The surface this binder covers on the human protein C11orf68 is mostly helical. A helix near the start of the target chain offers alanines and methionines among acidic residues, a second presents glutamines and a glutamate, and a later stretch adds aromatic side chains and an arginine.

Here is the target: EDGFTAEHLAAEAMAADMDPWLVFDARTTPATELDAWLAKYPPSQVTRYGDPGSPNSEPVGWIAVYGQGYSPNSGDVQGLQAAWEALQTSGRPITPGTLRQLAITHHVLSGKWLMHLAPGFKLDHAWAGIARAVVEGQLQVAKVSPRAKEGGRQVICVYTDDFTDRLGVLEADSAIRAAGIKCLLTYKPDVYTYLGIYRANRWHLCPTLYESRFQLGGSARGSRVLDRANNVELT

And here is our starting design, a 97-residue minibinder with four helices: DPEEVEKLIEKLIELIRRALERAEELAEEGRVDEAIWLLIKARIIAYIYAELTGDPELVREVTREAVEILREIAEKTGDPKAEEALKLAEEALKSVE

Co-folded model of the target and the binder:
Amino acid sequence: EDGFTAEHLAAEAMAADMDPWLVFDARTTPATELDAWLAKYPPSQVTRYGDPGSPNSEPVGWIAVYGQGYSPNSGDVQGLQAAWEALQTSGRPITPGTLRQLAITHHVLSGKWLMHLAPGFKLDHAWAGIARAVVEGQLQVAKVSPRAKEGGRQVICVYTDDFTDRLGVLEADSAIRAAGIKCLLTYKPDVYTYLGIYRANRWHLCPTLYESRFQLGGSARGSRVLDRANNVELT
Amino acid sequence: DPEEVEKLIEKLIELIRRALERAEELAEEGRVDEAIWLLIKARIIAYIYAELTGDPELVREVTREAVEILREIAEKTGDPKAEEALKLAEEALKSVE
């Protein structure tokens, strides 16, 4: 039906990147101001284009929180893009291993846990928990999409600095669960985002590296993490 | 759905125009890294357009514009990142002409 899902996602991502962001930056803003900021800009009420009655009057691409230790390092993105373009014309097969090697070679190693939630209390509560975890130092950086006019699901992205560091990725999953989040999480390396590769792309690449499912019982804050490429449980 | 494809194509063209204009503004403000990043994104969108339409001309046009913007940045600033980006863009332009 929709054979252009990756193209639509890339277009929407670029549009959001170019519009203004609402940012709480713990590097420059006291932690005591976080609760007021969260109350002013709940993601279920911040609208993508500044609808009447919303807290924002201008378009908002993303709502973000930066931790005190956040130090952006995007790596060699120019070299990555050039190598990707050359690879596409080379006739060589394009596989998940190809993307992993490009990311490593060019030091574009960041990635993110994603969760999708409908607008409302659950979304706003989850975001507040994540935002507090970032300001308190358990997580580095997170963002959440604003409310779309049609009211579809919104996404929270929780970043990690190295998708090849399995322990670091699992530690971020644990921090998300400690914030009370029980929904499905999926993990996508940023290399896919920088190259414009989304689900249903023409190379049939799966940008999701890991899945995390909340695990009931014993340690109620635990989760089961599946490596999607090898269908192997990591936890 | 031909109407959904046409709407997507129009959106891609508009995003490219915004990105190129914004990259020029960032270059004027001396924000070289951000300008380069937007030029990279514009080329990504141009390739999506080419795949949807079968027409590679927009990739050539966006690449020519990126070369022009990067050349101006490199000349005004001498920034090594701009000089490297210009070299890569010039190589890319040769490969599509």
């Amino acid at each position: 039906e929709d054979g252009f899902t990756a193209e639509h996602l890339a277009a929407e991502a670029m549009a959001a990147d170019m519009d203004p962001w609402l940012v709480f930056d713990a590097r420059t803003t006291p932690a005591t101001e976080l609760d007021a900021w969260l109350a002013k800009y709940p993601p279920s009420q911040v609208t993508r284009y500044g609808d009447p009655g919303s807290p924002n009057s201008e378009p908002v691409g993303w709502i973000a929180v930066y931790g005190q230790g956040y130090s952006p390092n995007s790596g060699d993105v120019q070299g990555l893009q050039a190598a990707w373009e050359a690879l596409q014309t080379s006739g060589r097969p394009i596989t998940p291993g190809t993307l992993r090697q490009l990311a490593i070679t060019h030091h574009v190693l960041s990635g993110k846990w994603l969760m999708h939630l409908a607008p409302g209390f659950k979304l706003d509560h989850a975001w507040a928990g994540i935002a507090r975890a970032v300001v308190e130092g358990q997580l580095q950086v997170a963002k959440v999409s604003p409310r779309a006019k049609e009211g579809g699901r919104q996404v929270i992205c929780v970043y990690t600095d190295d998708f090849t560091d399995r322990l670091g990725v699992l530690e971020a999953d644990s921090a998300i669960r400690a914030a009370g989040i029980k929904c499905l999480l999926t993990y996508k390396p940023d290399v896919y985002t920088y190259l414009g590769i989304y689900r249903a792309n023409r190379w049939h690449l799966c940008p999701t590296l890991y899945e995390s499912r909340f695990q009931l019982g014993g340690s109620a804050r635990g989760s089961r993490v599946l490596d999607r490429a090898n269908n192997v449980e990591l936890t | 759905d031909p109407e959904e494809v046409e709407k997507l194509i129009e959106k891609l063209i508009e995003l490219i125009r915004r990105a190129l204009e914004r990259a020029e503004e960032l270059a004027e403000e001396g924000r070289v890294d951000e300008a380069i990043w937007l030029l990279i994104k514009a080329r990504i969108i141009a390739y999506i357009y080419a795949e949807l339409t079968g027409d590679p001309e927009l990739v050539r046009e966006v690449t020519r514009e990126a070369v022009e913007i990067l050349r101006e940045i490199a000349e005004k600033t001498g920034d090594p990142k701009a000089e490297e980006a210009l070299k890569l863009a010039e190589e890319a332009l040769k490969s599509v002409e």

Every structure and outcome we discuss is a computational estimate, and none has been measured. Each step mutates the current lead, meaning the best design so far.

## Step 1: I40H and K81T

We begin with binder I40, on helix 2, which rests against target Q78 and Q81, and binder K81, on helix 4, which only grazes Q78. With I40H and K81T, the modelled interface deteriorates, so we keep the starting design.

The histidine hydrogen-bonds to target Q81 and the backbone of Y194, but elsewhere the binder loses contacts with target F4, A11 and M14. Polar bonds may be a poor trade for isoleucine's nonpolar packing, though we cannot separate the two mutations.

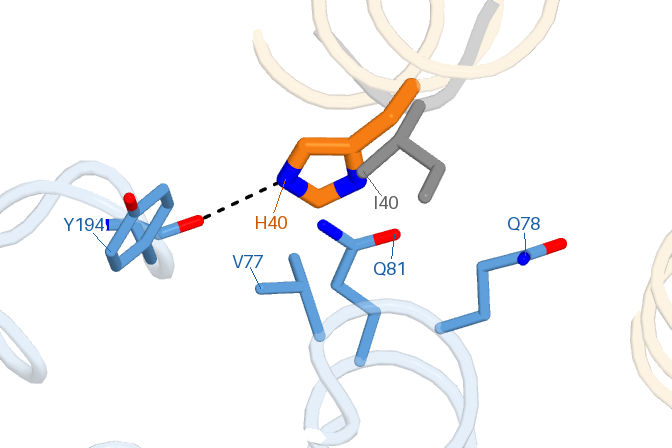
I40H, with the old side chain in gray, the new one in orange, and target V77, Q78, Q81 and Y194 in blue. In every panel, a dashed line is a polar contact in that particular model; a bond that most other predictions lack is treated as absent in the text.

## Step 2: V5K and A27I

On binder helix 1, V5K replaces a valine touching target F4, and A27I an alanine with no stable target contact. The pair comes out far ahead in the prediction and becomes the current lead.

The lysine still lies against F4, and the isoleucine stays off the target. Binder W37 gains contact with target S74, and binder I40 a backbone hydrogen bond to target Q81. Perhaps lysine suits this acidic region while its hydrocarbon stem covers the ring, but the contacts hardly explain so large a gain.

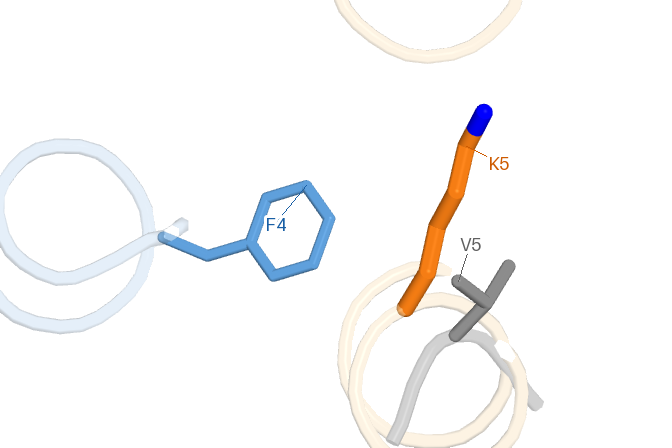
V5K beside target F4.

## Step 3: D1K

Next, D1K reverses the charge of the binder's first residue, which touches target E1. The prediction is essentially unchanged, and the current lead stays. The lysine finds no lasting partner, suggesting that this contact between chain ends matters little.

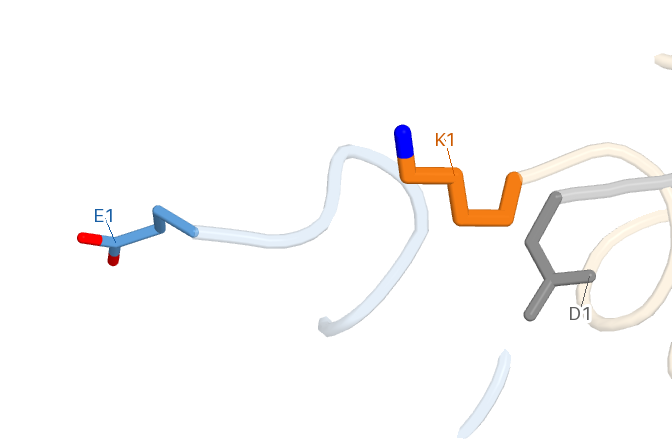
D1K with target E1.

## Step 4: L88R

Binder L88, on helix 4, lies across target Q78, G79 and A82. What happens with L88R? It is predicted to be harmful, and we keep the leucine.

Arginine forms a salt bridge with target D76 and a hydrogen bond to the backbone of Q78, but leaves G79 and A82. Those small residues probably favor a nonpolar cover, and an exposed salt bridge, competing with water, may not repay its loss.

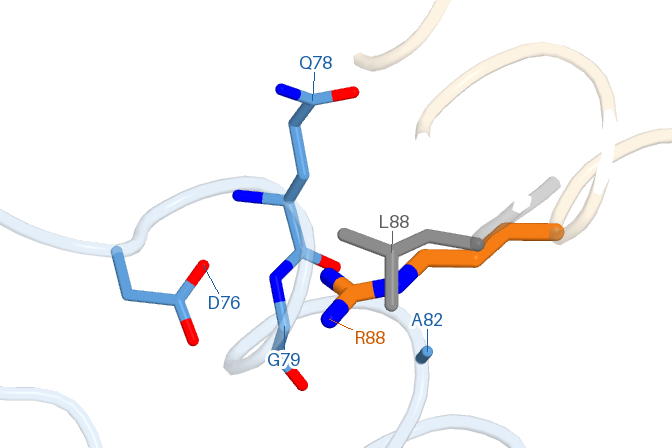
L88R among target D76, Q78, G79 and A82.

## Step 5: L52M and T63M

Now we introduce two methionines. L52M replaces a helix 2 leucine touching target F4, and T63M a helix 3 threonine that just brushes target E85. The design comes out level with the current lead and is set aside.

Binder M52 reaches target F4 and E7, and binder M63 settles against target E85. Meanwhile binder R43 loses its salt bridge to E85, so gains and losses may cancel.

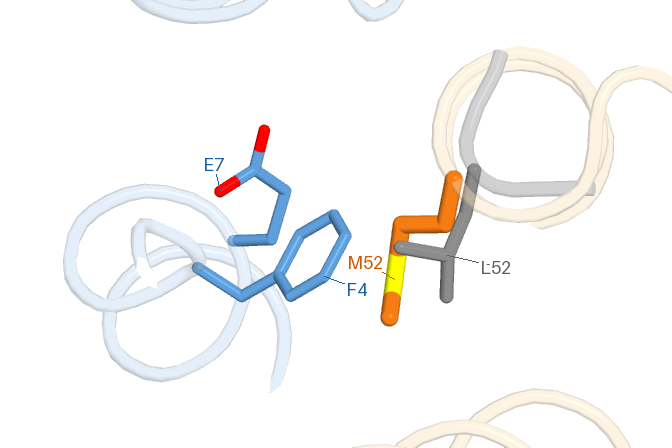
L52M near target F4 and E7.

## Step 6: L52M

Here L52M comes alone, replacing the same leucine against target F4. It is predicted to be harmless, but brings no advantage and is not kept. Methionine again spans target F4 and E7, while binder L8 loses F4. Either nonpolar side chain seems adequate here.

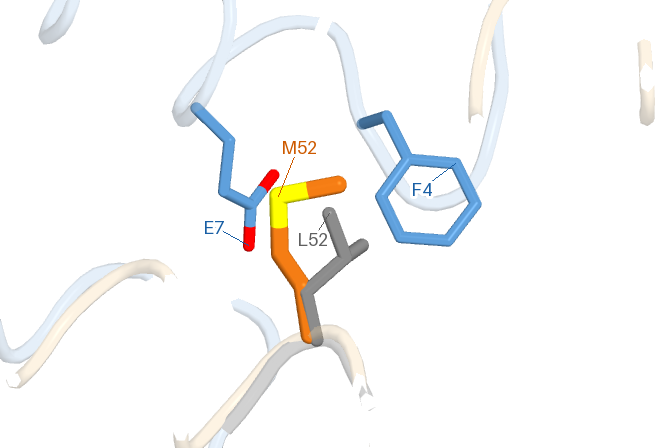
L52M as a single mutation, with target F4 and E7.

## Step 7: K7E, E24R and T63M

K7E and E24R reverse two charges on binder helix 1, neither in steady contact with the target, and T63M again replaces the threonine skimming target E85. The modelled interface improves, and all three enter the current lead.

Only the methionine engages the target, lying against E85. Yet it brought no gain alongside L52M, so we cannot simply credit it. The charge changes might act through the binder's own helix or through longer-range electrostatics.

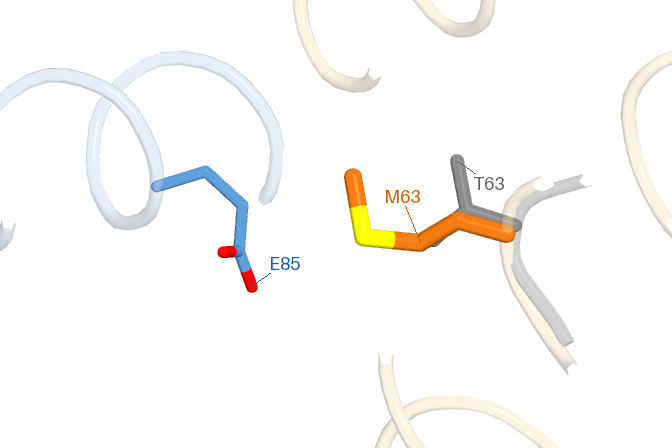
T63M next to target E85.

## Step 8: E25R, A50E and L88I

E25R on helix 1 and A50E on helix 2 change residues without a regular target partner. L88I changes the leucine now touching target Q78 and G79. By the model, binding is about as likely as before, and the current lead stands.

Binder E50 makes a salt bridge with target R202, while the isoleucine keeps Q78 but loses G79. The new charge pair may be offset by losses, including the bridge from binder K11 to target E12.

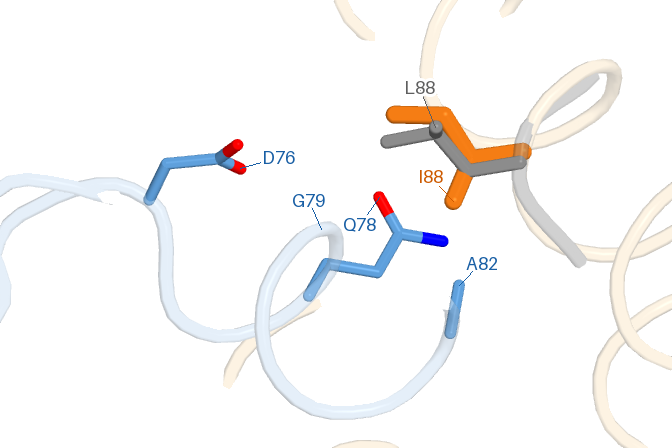
L88I with target D76, Q78, G79 and A82.

## Step 9: E25R, I36K and L52M

We combine E25R, away from the interface, with two helix 2 mutations: I36K, where isoleucine touches target Q78, and L52M, where leucine now meets target F4 and E7. The prediction hardly moves, so none is carried forward.

Methionine keeps both partners, and neither new positive side chain settles on the target. The isoleucine's contact with Q78 looks dispensable.

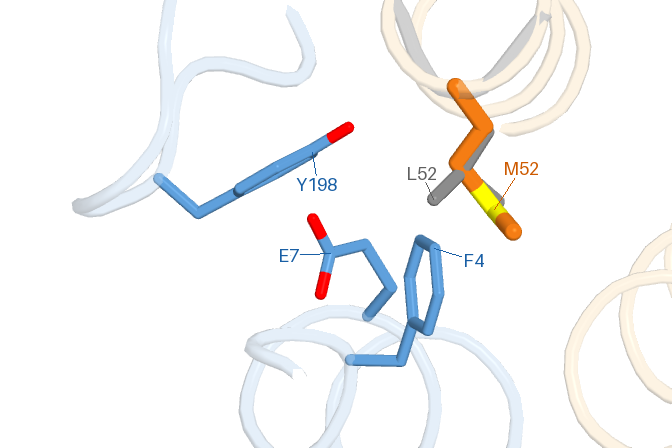
L52M with target F4, E7 and Y198.

## Step 10: R43K and L52M

Binder R43, on helix 2, touches target Q81 and forms a salt bridge with E85. We pair R43K with L52M, at the leucine beside target F4 and E7. The modelled interface holds steady, and the current lead remains.

Lysine preserves the bridge and the Q81 contact, and also lies along E85, while methionine keeps the leucine's partners. Either positive side chain appears to serve at binder position 43.

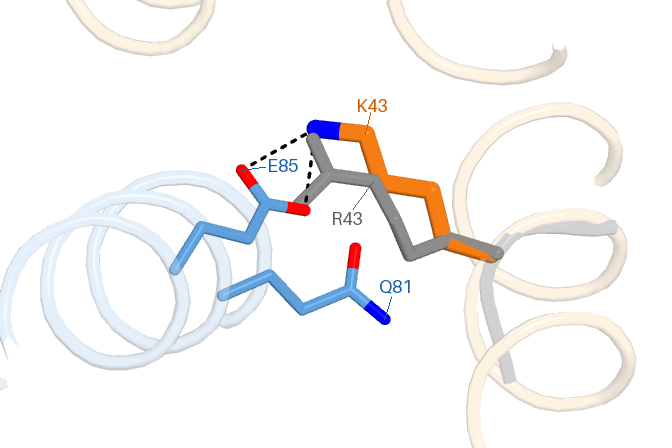
R43K facing target Q81 and E85.

## Step 11: S95A

Near the end of helix 4, S95A removes the hydroxyl from a serine that touches target A86 and has a backbone hydrogen bond with T89. The mutation is predicted to be harmless, though it is not adopted. Alanine retains only a faint contact with T89, so the serine's interactions probably contribute little.

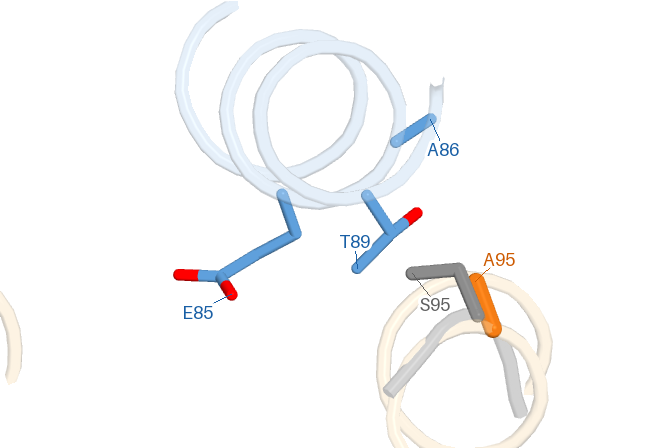
S95A near target E85, A86 and T89.

## Step 12: E25R, I36K, R43K and L52M

These four mutations now come together. Binder E25 has no steady partner, while I36 meets target Q78, R43 meets target Q81 and E85, and L52 meets target F4 and E7. The combination comes out neither ahead nor behind, and we leave it.

Binder K43 and M52 preserve the old contacts, K36 only skims Q78, and R25 stays clear. That fits the tolerance we saw in smaller combinations.

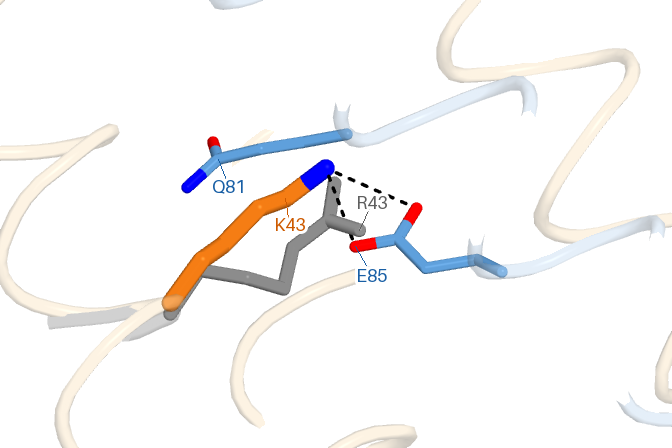
R43K with target Q81 and E85.

## Step 13: I27A, I36K, R43K and L52M

I27A restores the original alanine at a helix 1 position off the interface. With it come I36K, R43K and L52M, at the residues touching target Q78, Q81 and E85, and F4 and E7. This design comes out slightly ahead in the prediction and becomes the current lead.

The three helix 2 replacements behave as in the previous step. Binder E51 shifts from target W203 to N201 and R202, and binder A85 gains a backbone hydrogen bond to target Q78. A subtle repositioning may account for the gain, but no single mutation is isolated.

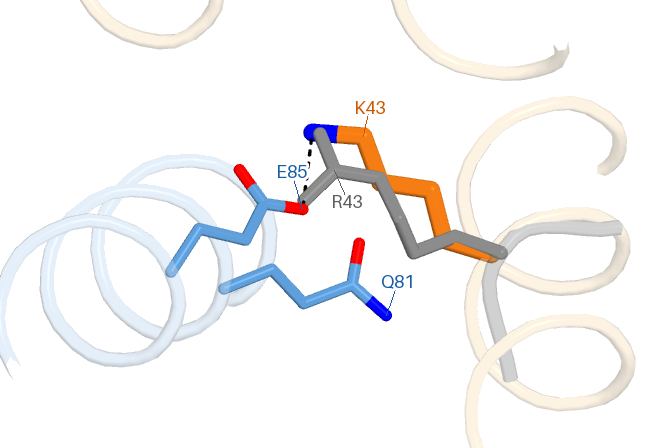
R43K alongside target Q81 and E85.

## Step 14: E25R, K43R and R60E

E25R again changes a residue off the interface, K43R replaces the lysine against target Q81 and E85, and R60E reverses a helix 3 charge that grazes target T89. By the model, this design is slightly less likely to bind, so we keep the current lead.

Binder R43 retains the salt bridge with less packing against E85, R25 and E60 have no steady partner, and V96 loses target T89. Since arginine and lysine looked interchangeable earlier, the added negative charge may contribute, but the cause is unresolved.

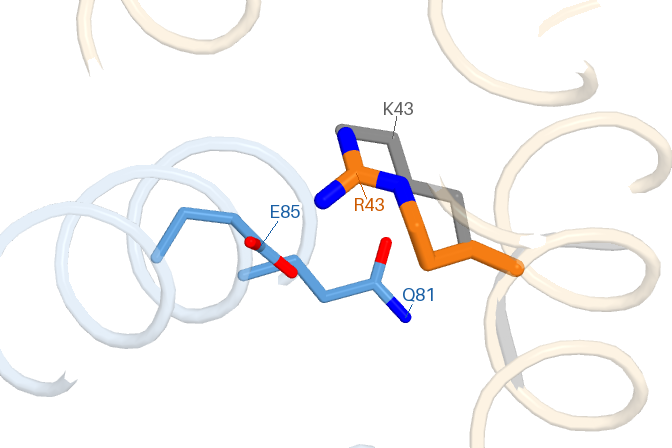
K43R with target Q81 and E85.

## The resulting design

The best design is the one from step 13, far ahead of the start in the prediction and with a confidently modelled interface. It carries V5K, K7E, E24R, I36K, R43K, L52M and T63M.

Its sequence is: DPEEKEELIEKLIELIRRALERARELAEEGRVDEAKWLLIKAKIIAYIYAEMTGDPELVREVMREAVEILREIAEKTGDPKAEEALKLAEEALKSVE

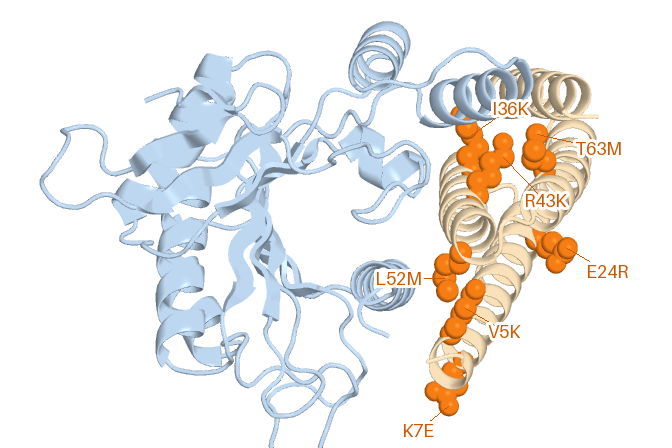
The final complex, with the target in pale blue, the binder in pale orange, and side chains that differ from the start as orange spheres.

So what does this target want? The predictions favor a nonpolar face centered on binder helix 2. Binder W37, I40, I44, Y47 and I48 cover the target around V77, Q81, W84, Y194 and Y198, while binder L8, L15, L38 and I45 cover target F4, A11, M14 and M18. Of these binder positions only 40 was mutated, so the other roles are read from the modelled structure.

Around that face, the predictions favor complementary charges: binder K11, R18, K41 and K43 pair with target E12, D19, D17 and E85, respectively, and binder E51 with target R202. Binder position 43 accepts lysine or arginine, and 52 leucine or methionine. Lysine at 5 and methionine at 63 belong to favored combinations, though neither was tested alone.

The predictions argue against arginine at binder position 88 and, less certainly, histidine at 40. Both designs gained polar bonds and still came out behind, so nonpolar side chains are the favored choice at those two sites.